# Side-chain swaps in a minibinder against cysteine dioxygenase

The target is cysteine dioxygenase from Mesangiospermae.

Target sequence: MPYIQKLYDICKASLSTEGPISEEALEKVRSVLDALKPAHVGLEHEAQLARGWKSSVNGRNGKKGRDETSHEPEPPIKYIHLHECDKFSIGIFCMSPGSLIPLHDHPRMTVLSKVLYGSLLVKAFDWIDLPESNNLSEGAARPAKHVRDCQMTAPCDTTILHPNRGGNLHCFKAVTPCALFDILSPPYSLEEEENGRNCSYFLKSPKTDLPVLEELHGMNPSEITWLEVVPPPNDLVIGKGRYKGPIIRR

Starting binder sequence: MDEEKLTFSEKIEFAKENLSPEEVKLYLKYLRGNDVDLSDDEFEIHIKIQKKYPFLFENQYVFPKFVLA

The predicted pose of the binder on its target:
């Protein structure tokens, strides 16, 4: 049995419940995902290229070999779809060095993520809860606390985020060619409905006149970041990748 | 606008106006990058829509609103 089939089977068994996903169920999936390797999903060639990759920090690609190729440029980020159902989805993001997945959220979702090969920078945040009496204006900046700011290099442990903890808002910047293997539970909604799970994008607020809220009193100011919702970046382009691993039987 | 490529939102609006709800759901899955593991019925529907409205399928990109890490 291919290892990706083992991972699919444990996802189906553990993530298809009607209620909240138990810690035991998440641990079962996490332990199997921790041992996933690039070869298990047809990405060993890409992983080998990433292992041999050398940073050309002076790397003006045009400085040394300007005329190597004139074909259409490849998208800096590719998404490989493996599976989806109402309860979970499985996919892989392959990122070229320097590419950015911008700051976004996973509303009412649990996500298991593993860096499959290469290295990337992660910044992650969680919203700071505010009482209803502190209604901020629509579209106003909202305070978030820092959760993670680090470089992750394969092999590394699986990360898990939740609706209100573990860094539900995050962004990634590729250091090397790298891949993120993701299990979303449940997937984003396919339609923008009032109660849907819709991906929003954020930037650090440029404003200096941010509200002084008593709920933040006593918190280290360096741990608080004020985030504003923004439209999806115009330059966020994600190409369609082809899954080259073993067929997953459902 | 001109004969330029339609945006994802424009393609989705066209699909909602011209396809059945079942066909729309399948198209939105396609925009998320799911054109693998179609059932025989889903594959038949996909081919039917693609023949009727090929411009909806000329894109090698996924809609970022439906999928991010």

All structures and changes in binding described here come from computation, not measurement.

## Step 1. Position 65

Think of serine in place of the binder's Lys65 as a predicted upgrade to binding. The lysine forms a salt bridge with the target's Glu192, whereas serine rests against its Asn198 and hydrogen-bonds to Tyr201. A short polar side chain seems to suit this loop position better, even at the cost of a charge pair. This design becomes the incumbent, the best so far.

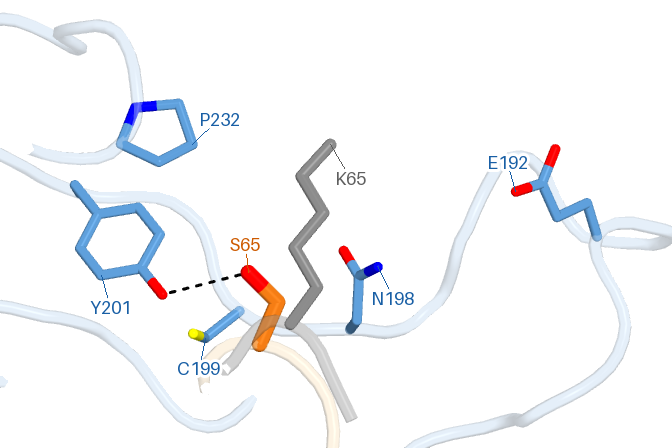
Serine (orange) in place of Lys65 (gray), with target residues including Glu192, Asn198 and Tyr201 in blue. In every panel, a dashed line is a polar contact in that particular model; a bond that most other predictions lack is treated as absent in the text.

## Step 2. Positions 61 and 68

With phenylalanine in place of Tyr61 and lysine in place of Leu68, the binder is predicted to rank far below the incumbent. No reliable bound structure emerges. In the incumbent, Tyr61 lies on the target's Pro75 and Val237, while Leu68 nestles among its Phe93, Ile101, His104, Cys199 and Tyr201. Burying a charge in that largely nonpolar pocket is plausibly costly, but this step cannot separate the swaps. Neither is kept.

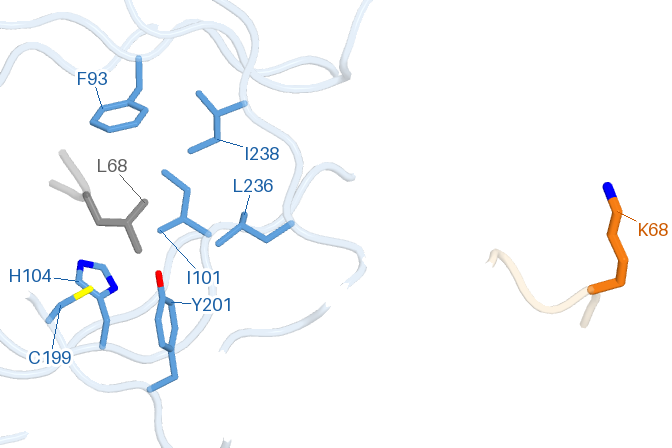
Lysine in place of Leu68, laid onto the earlier design's pose, near the target's Phe93, Ile101, His104 and Tyr201.

## Step 3. Positions 60 and 69

Asparagine in place of Gln60, together with glycine in place of Ala69, appears beneficial to predicted binding. Asn60 preserves a backbone hydrogen bond to the target's Lys240 and also packs against that residue. Gly69 gives up alanine's contact with the target's Phe93, but its backbone still bonds to His104, His106 and His170. Either shortening could be responsible, and both enter the incumbent.

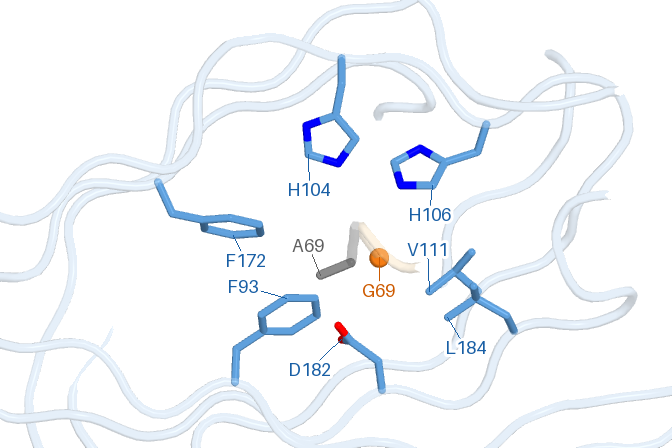
Glycine in place of Ala69, with the target's Phe93, His104, His106 and Phe172.

## Step 4. Position 16

The model suggests that arginine in place of Lys16 leaves affinity about where it was. From the binder's first helix, lysine only grazes the target's Glu192, while arginine reaches it and forms a salt bridge. The added charge pair brings no evident benefit, and the incumbent stands.

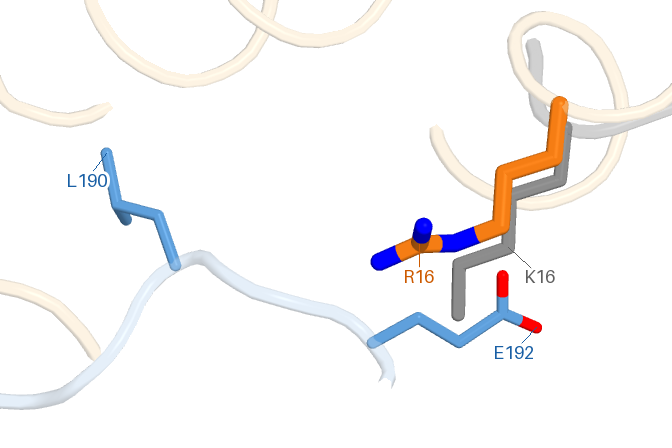
Arginine in place of Lys16, beside the target's Leu190 and Glu192.

## Step 5. Position 37

Leucine in place of Asp37 amounts to a downgrade in predicted binding. The aspartate, in a binder loop, forms a salt bridge with the target's Arg250. Leucine lies against Arg250 and His81 but cannot complement the arginine's charge, which probably explains the loss. Asp37 stays.

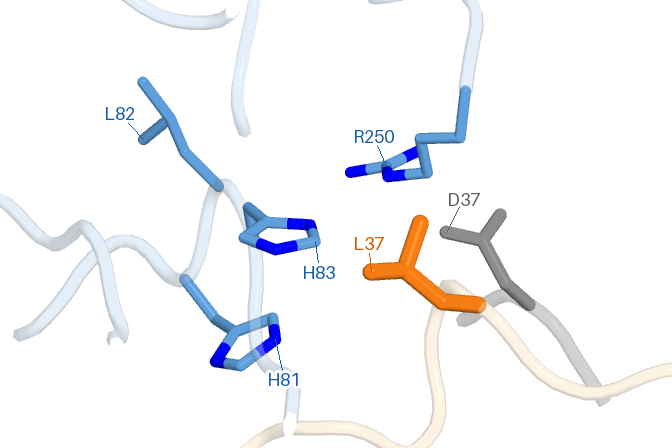
Leucine in place of Asp37, with the target's His81 and Arg250.

## Step 6. Position 30

With phenylalanine in place of Tyr30, the binder likely ranks alongside the incumbent in predicted binding. This residue of the second helix hydrogen-bonds to the target's Lys240 through its backbone, so the bond survives removal of the hydroxyl. Phenylalanine adds packing on Lys240, while the binder's Asn34 loses packing on the target's Glu84. The swap is set aside.

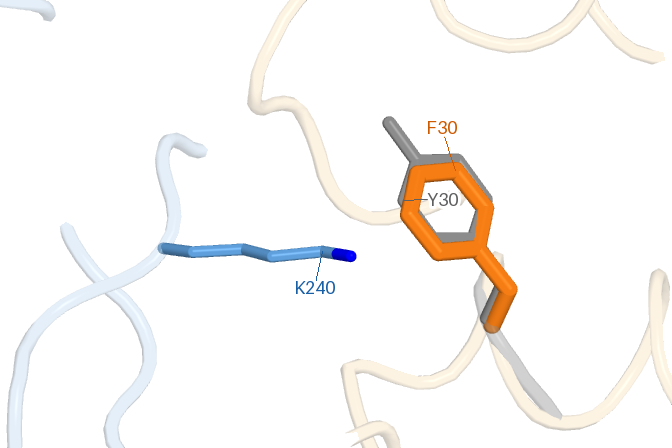
Phenylalanine in place of Tyr30, next to the target's Lys240.

## Step 7. Position 64

Tyrosine in place of Pro64 appears detrimental to computed binding. Proline sits on the target's Leu236 and Ile238. Tyrosine retains these partners, reaches Tyr201 and Pro233, and hydrogen-bonds to the Pro233 backbone. However, the binder's Leu68 loses contact with the target's Cys199, and its Asn34 no longer packs on Glu84. Proline's compact, rigid ring may position the binder's tail better, and it is retained.

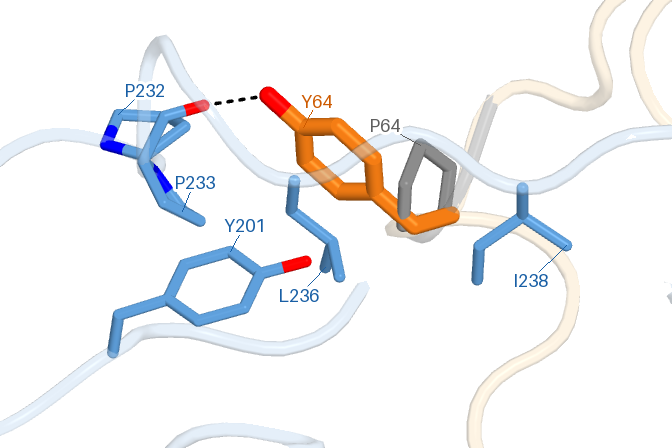
Tyrosine in place of Pro64, among the target's Tyr201, Pro233, Leu236 and Ile238.

## Step 8. Positions 16 and 66

The model suggests that arginine in place of Lys16, combined with methionine in place of Phe66, raises affinity. Arg16 now packs on the target's Glu192. Phenylalanine lies against the target's Leu190 and Asn198, whereas methionine merely brushes Tyr188 and Ser189. The binder's Ser65 gains a backbone hydrogen bond with the target's Cys199, although its Lys25 loses a salt bridge to Glu191 and its Arg32 a hydrogen bond to Tyr188.

Since arginine alone was neutral in step 4, the gain probably requires methionine, whose flexibility may let the neighbouring backbone settle. Both swaps are carried forward.

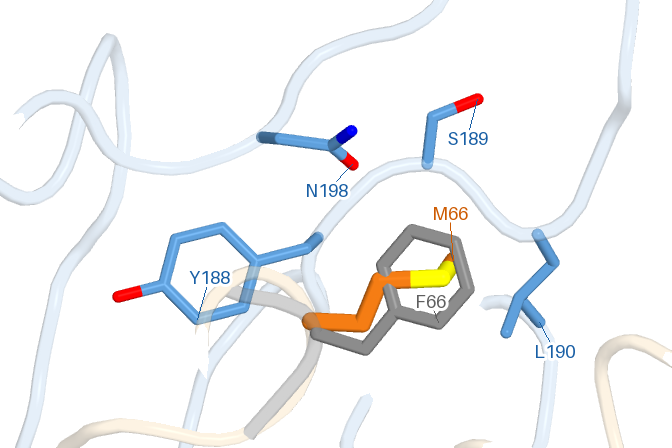
Methionine in place of Phe66, with the target's Tyr188, Ser189, Leu190 and Asn198.

## Step 9. Positions 16 and 32

Think of glutamine in place of Arg16, plus glutamate in place of Arg32, as a large downgrade to predicted binding. Gln16 lets go of the target's Glu192. Arg32 forms a salt bridge with the target's Glu84 and rests on Leu190, whereas glutamate puts one negative charge beside another. The binder's Asn34 also loses its hold on Glu84. Repulsion is a likely cause, although neither swap is tested alone. Both arginines remain.

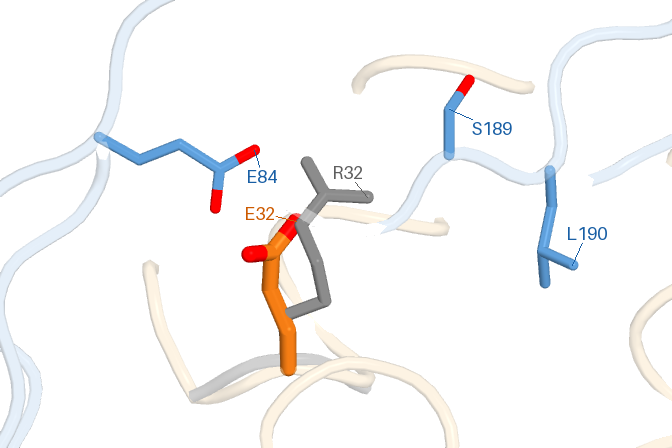
Glutamate in place of Arg32, near the target's Glu84 and Leu190.

## Step 10. Position 61

With phenylalanine in place of Tyr61 as the only swap, the binder is expected to bind about as well as the incumbent. The ring stays on the target's Val237 but loses Pro75, so the hydroxyl seems dispensable. Although the background has since changed, this points to Lys68 as the main liability in step 2. Tyr61 is kept.

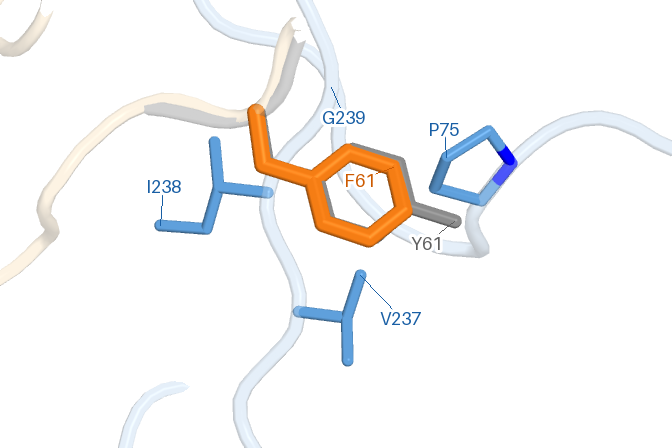
Phenylalanine in place of Tyr61, with the target's Pro75 and Val237.

## Step 11. Positions 29 and 36

Arginine in place of Lys29, along with glycine in place of Val36, appears inconsequential for predicted binding. Lys29 only skims the target's Glu84, and arginine finds no lasting partner. Neither valine nor glycine at position 36 engages the target consistently, so little is at stake. The incumbent is unchanged.

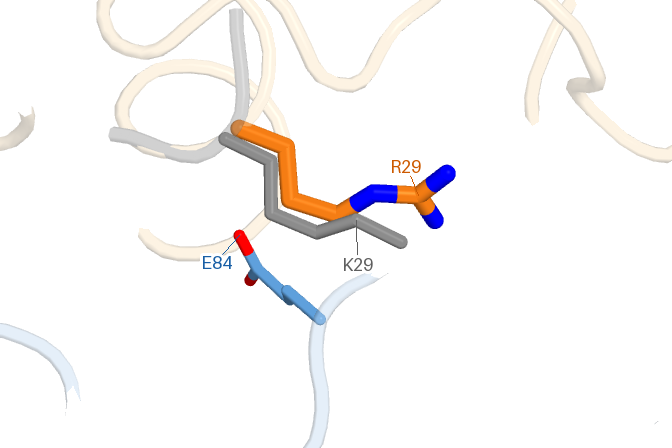
Arginine in place of Lys29, with the target's Glu84.

## Step 12. Position 35

The model suggests that glutamate in place of Asp35 leaves affinity essentially unchanged. Both acids form a salt bridge with the target's Lys240. The longer one adds packing there, while the binder's Asn34 loses a hydrogen bond to the target's His81. Either length seems to serve, and aspartate stays.

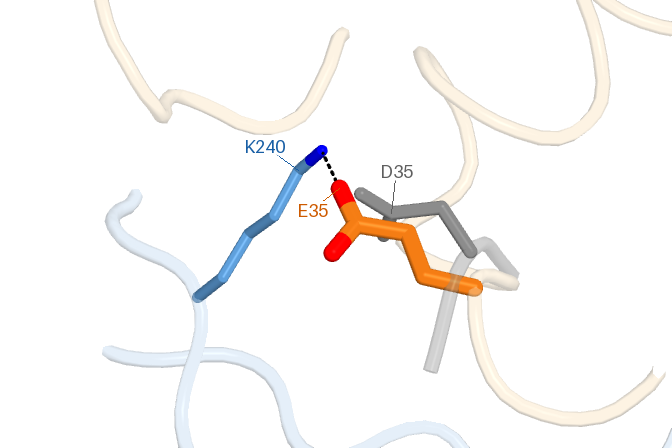
Glutamate in place of Asp35, beside the target's Lys240.

## Step 13. Position 34

Alanine in place of Asn34 counts as an upgrade to modelled binding. Asparagine hydrogen-bonds to the target's His81 and Glu84, and alanine keeps only the packing against them. Meanwhile the binder's Val36 comes to rest on His81, and its Asp37 gains a hydrogen bond to that histidine. The smaller residue may allow the loop to fit the target's strand more closely. This design takes over as the incumbent.

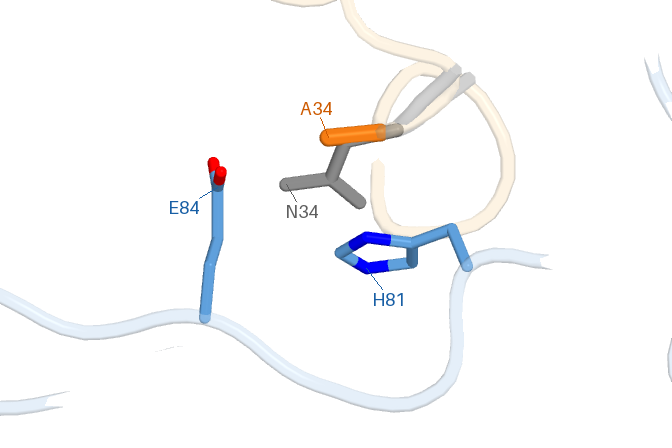
Alanine in place of Asn34, with the target's His81 and Glu84.

## Step 14. Positions 26 and 37

With valine in place of Leu26 and leucine in place of Asp37, predicted binding falls far below that of the incumbent. Position 26, in the second helix, has no persistent target contact in either form. Leu37 forfeits both the hydrogen bond to the target's His81 and the salt bridge to Arg250, and the binder's Val36 also leaves His81. This agrees with step 5, though valine may add to the loss by disturbing the helix. Both swaps are dropped.

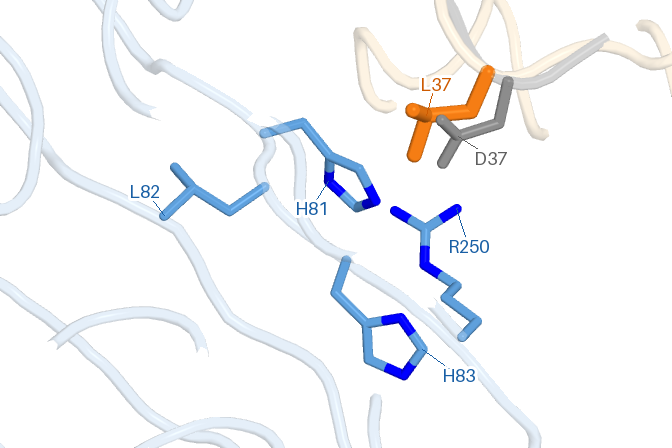
Leucine in place of Asp37, near the target's His81, Leu82, His83 and Arg250.

## Step 15. Position 35

Glutamate in place of Asp35, now alongside Ala34, appears immaterial to predicted binding. As before, it preserves the salt bridge and adds packing on the target's Lys240. The binder's Ala34 and Val36 lose contact with the target's Glu84 and His81, respectively, perhaps offsetting any benefit. The swap is not adopted.

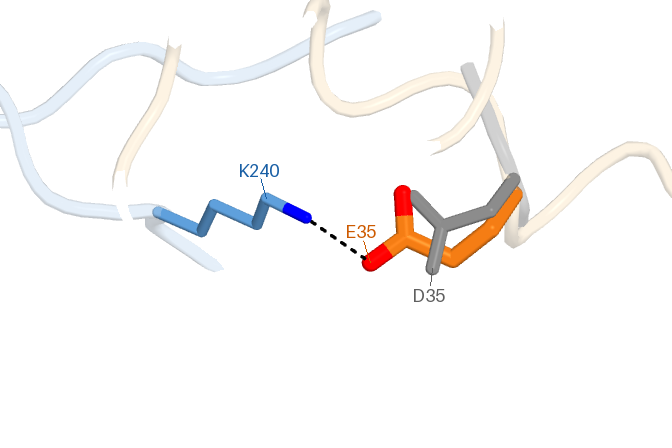
Glutamate in place of Asp35, shown against the target's Lys240.

## What the target favors

The best design is the incumbent from step 13, carrying Arg16, Ala34, Asn60, Ser65, Met66 and Gly69. It is predicted to bind far better than the starting design, with a confidently modelled interface.

Final binder sequence: MDEEKLTFSEKIEFARENLSPEEVKLYLKYLRGADVDLSDDEFEIHIKIQKKYPFLFENNYVFPSMVLG

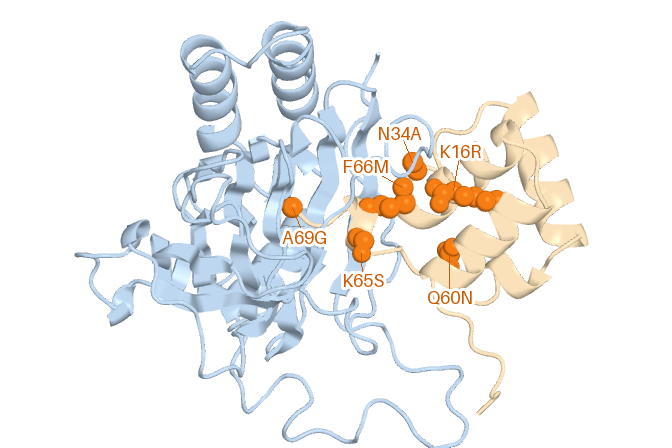
The final complex, with the target pale blue, the binder pale orange and side chains that differ from the start as orange spheres.

The binder's tail carries much of the modelled interface. Val62 and Pro64 cover the target's Ile238, Val67 meets its Tyr79 and Phe93, and Leu68 fills the pocket beside Ile101. The predictions favor a nonpolar residue at binder position 68, proline over tyrosine at 64 and a small polar residue at 65, and probably methionine over phenylalanine at 66. Either aromatic ring tested serves at 61. Asn60 and Gly69 are favored as a pair, with the terminal backbone bonding to the target's histidines.

Outside the tail, the predictions favor complementary charges: the binder's Arg32 against the target's Glu84, either acid at 35 against Lys240, and Asp37 against Arg250, with a small alanine at 34. They argue against lysine at 68, an acid facing Glu84, a bulky ring at 64 and a hydrophobic replacement for Asp37.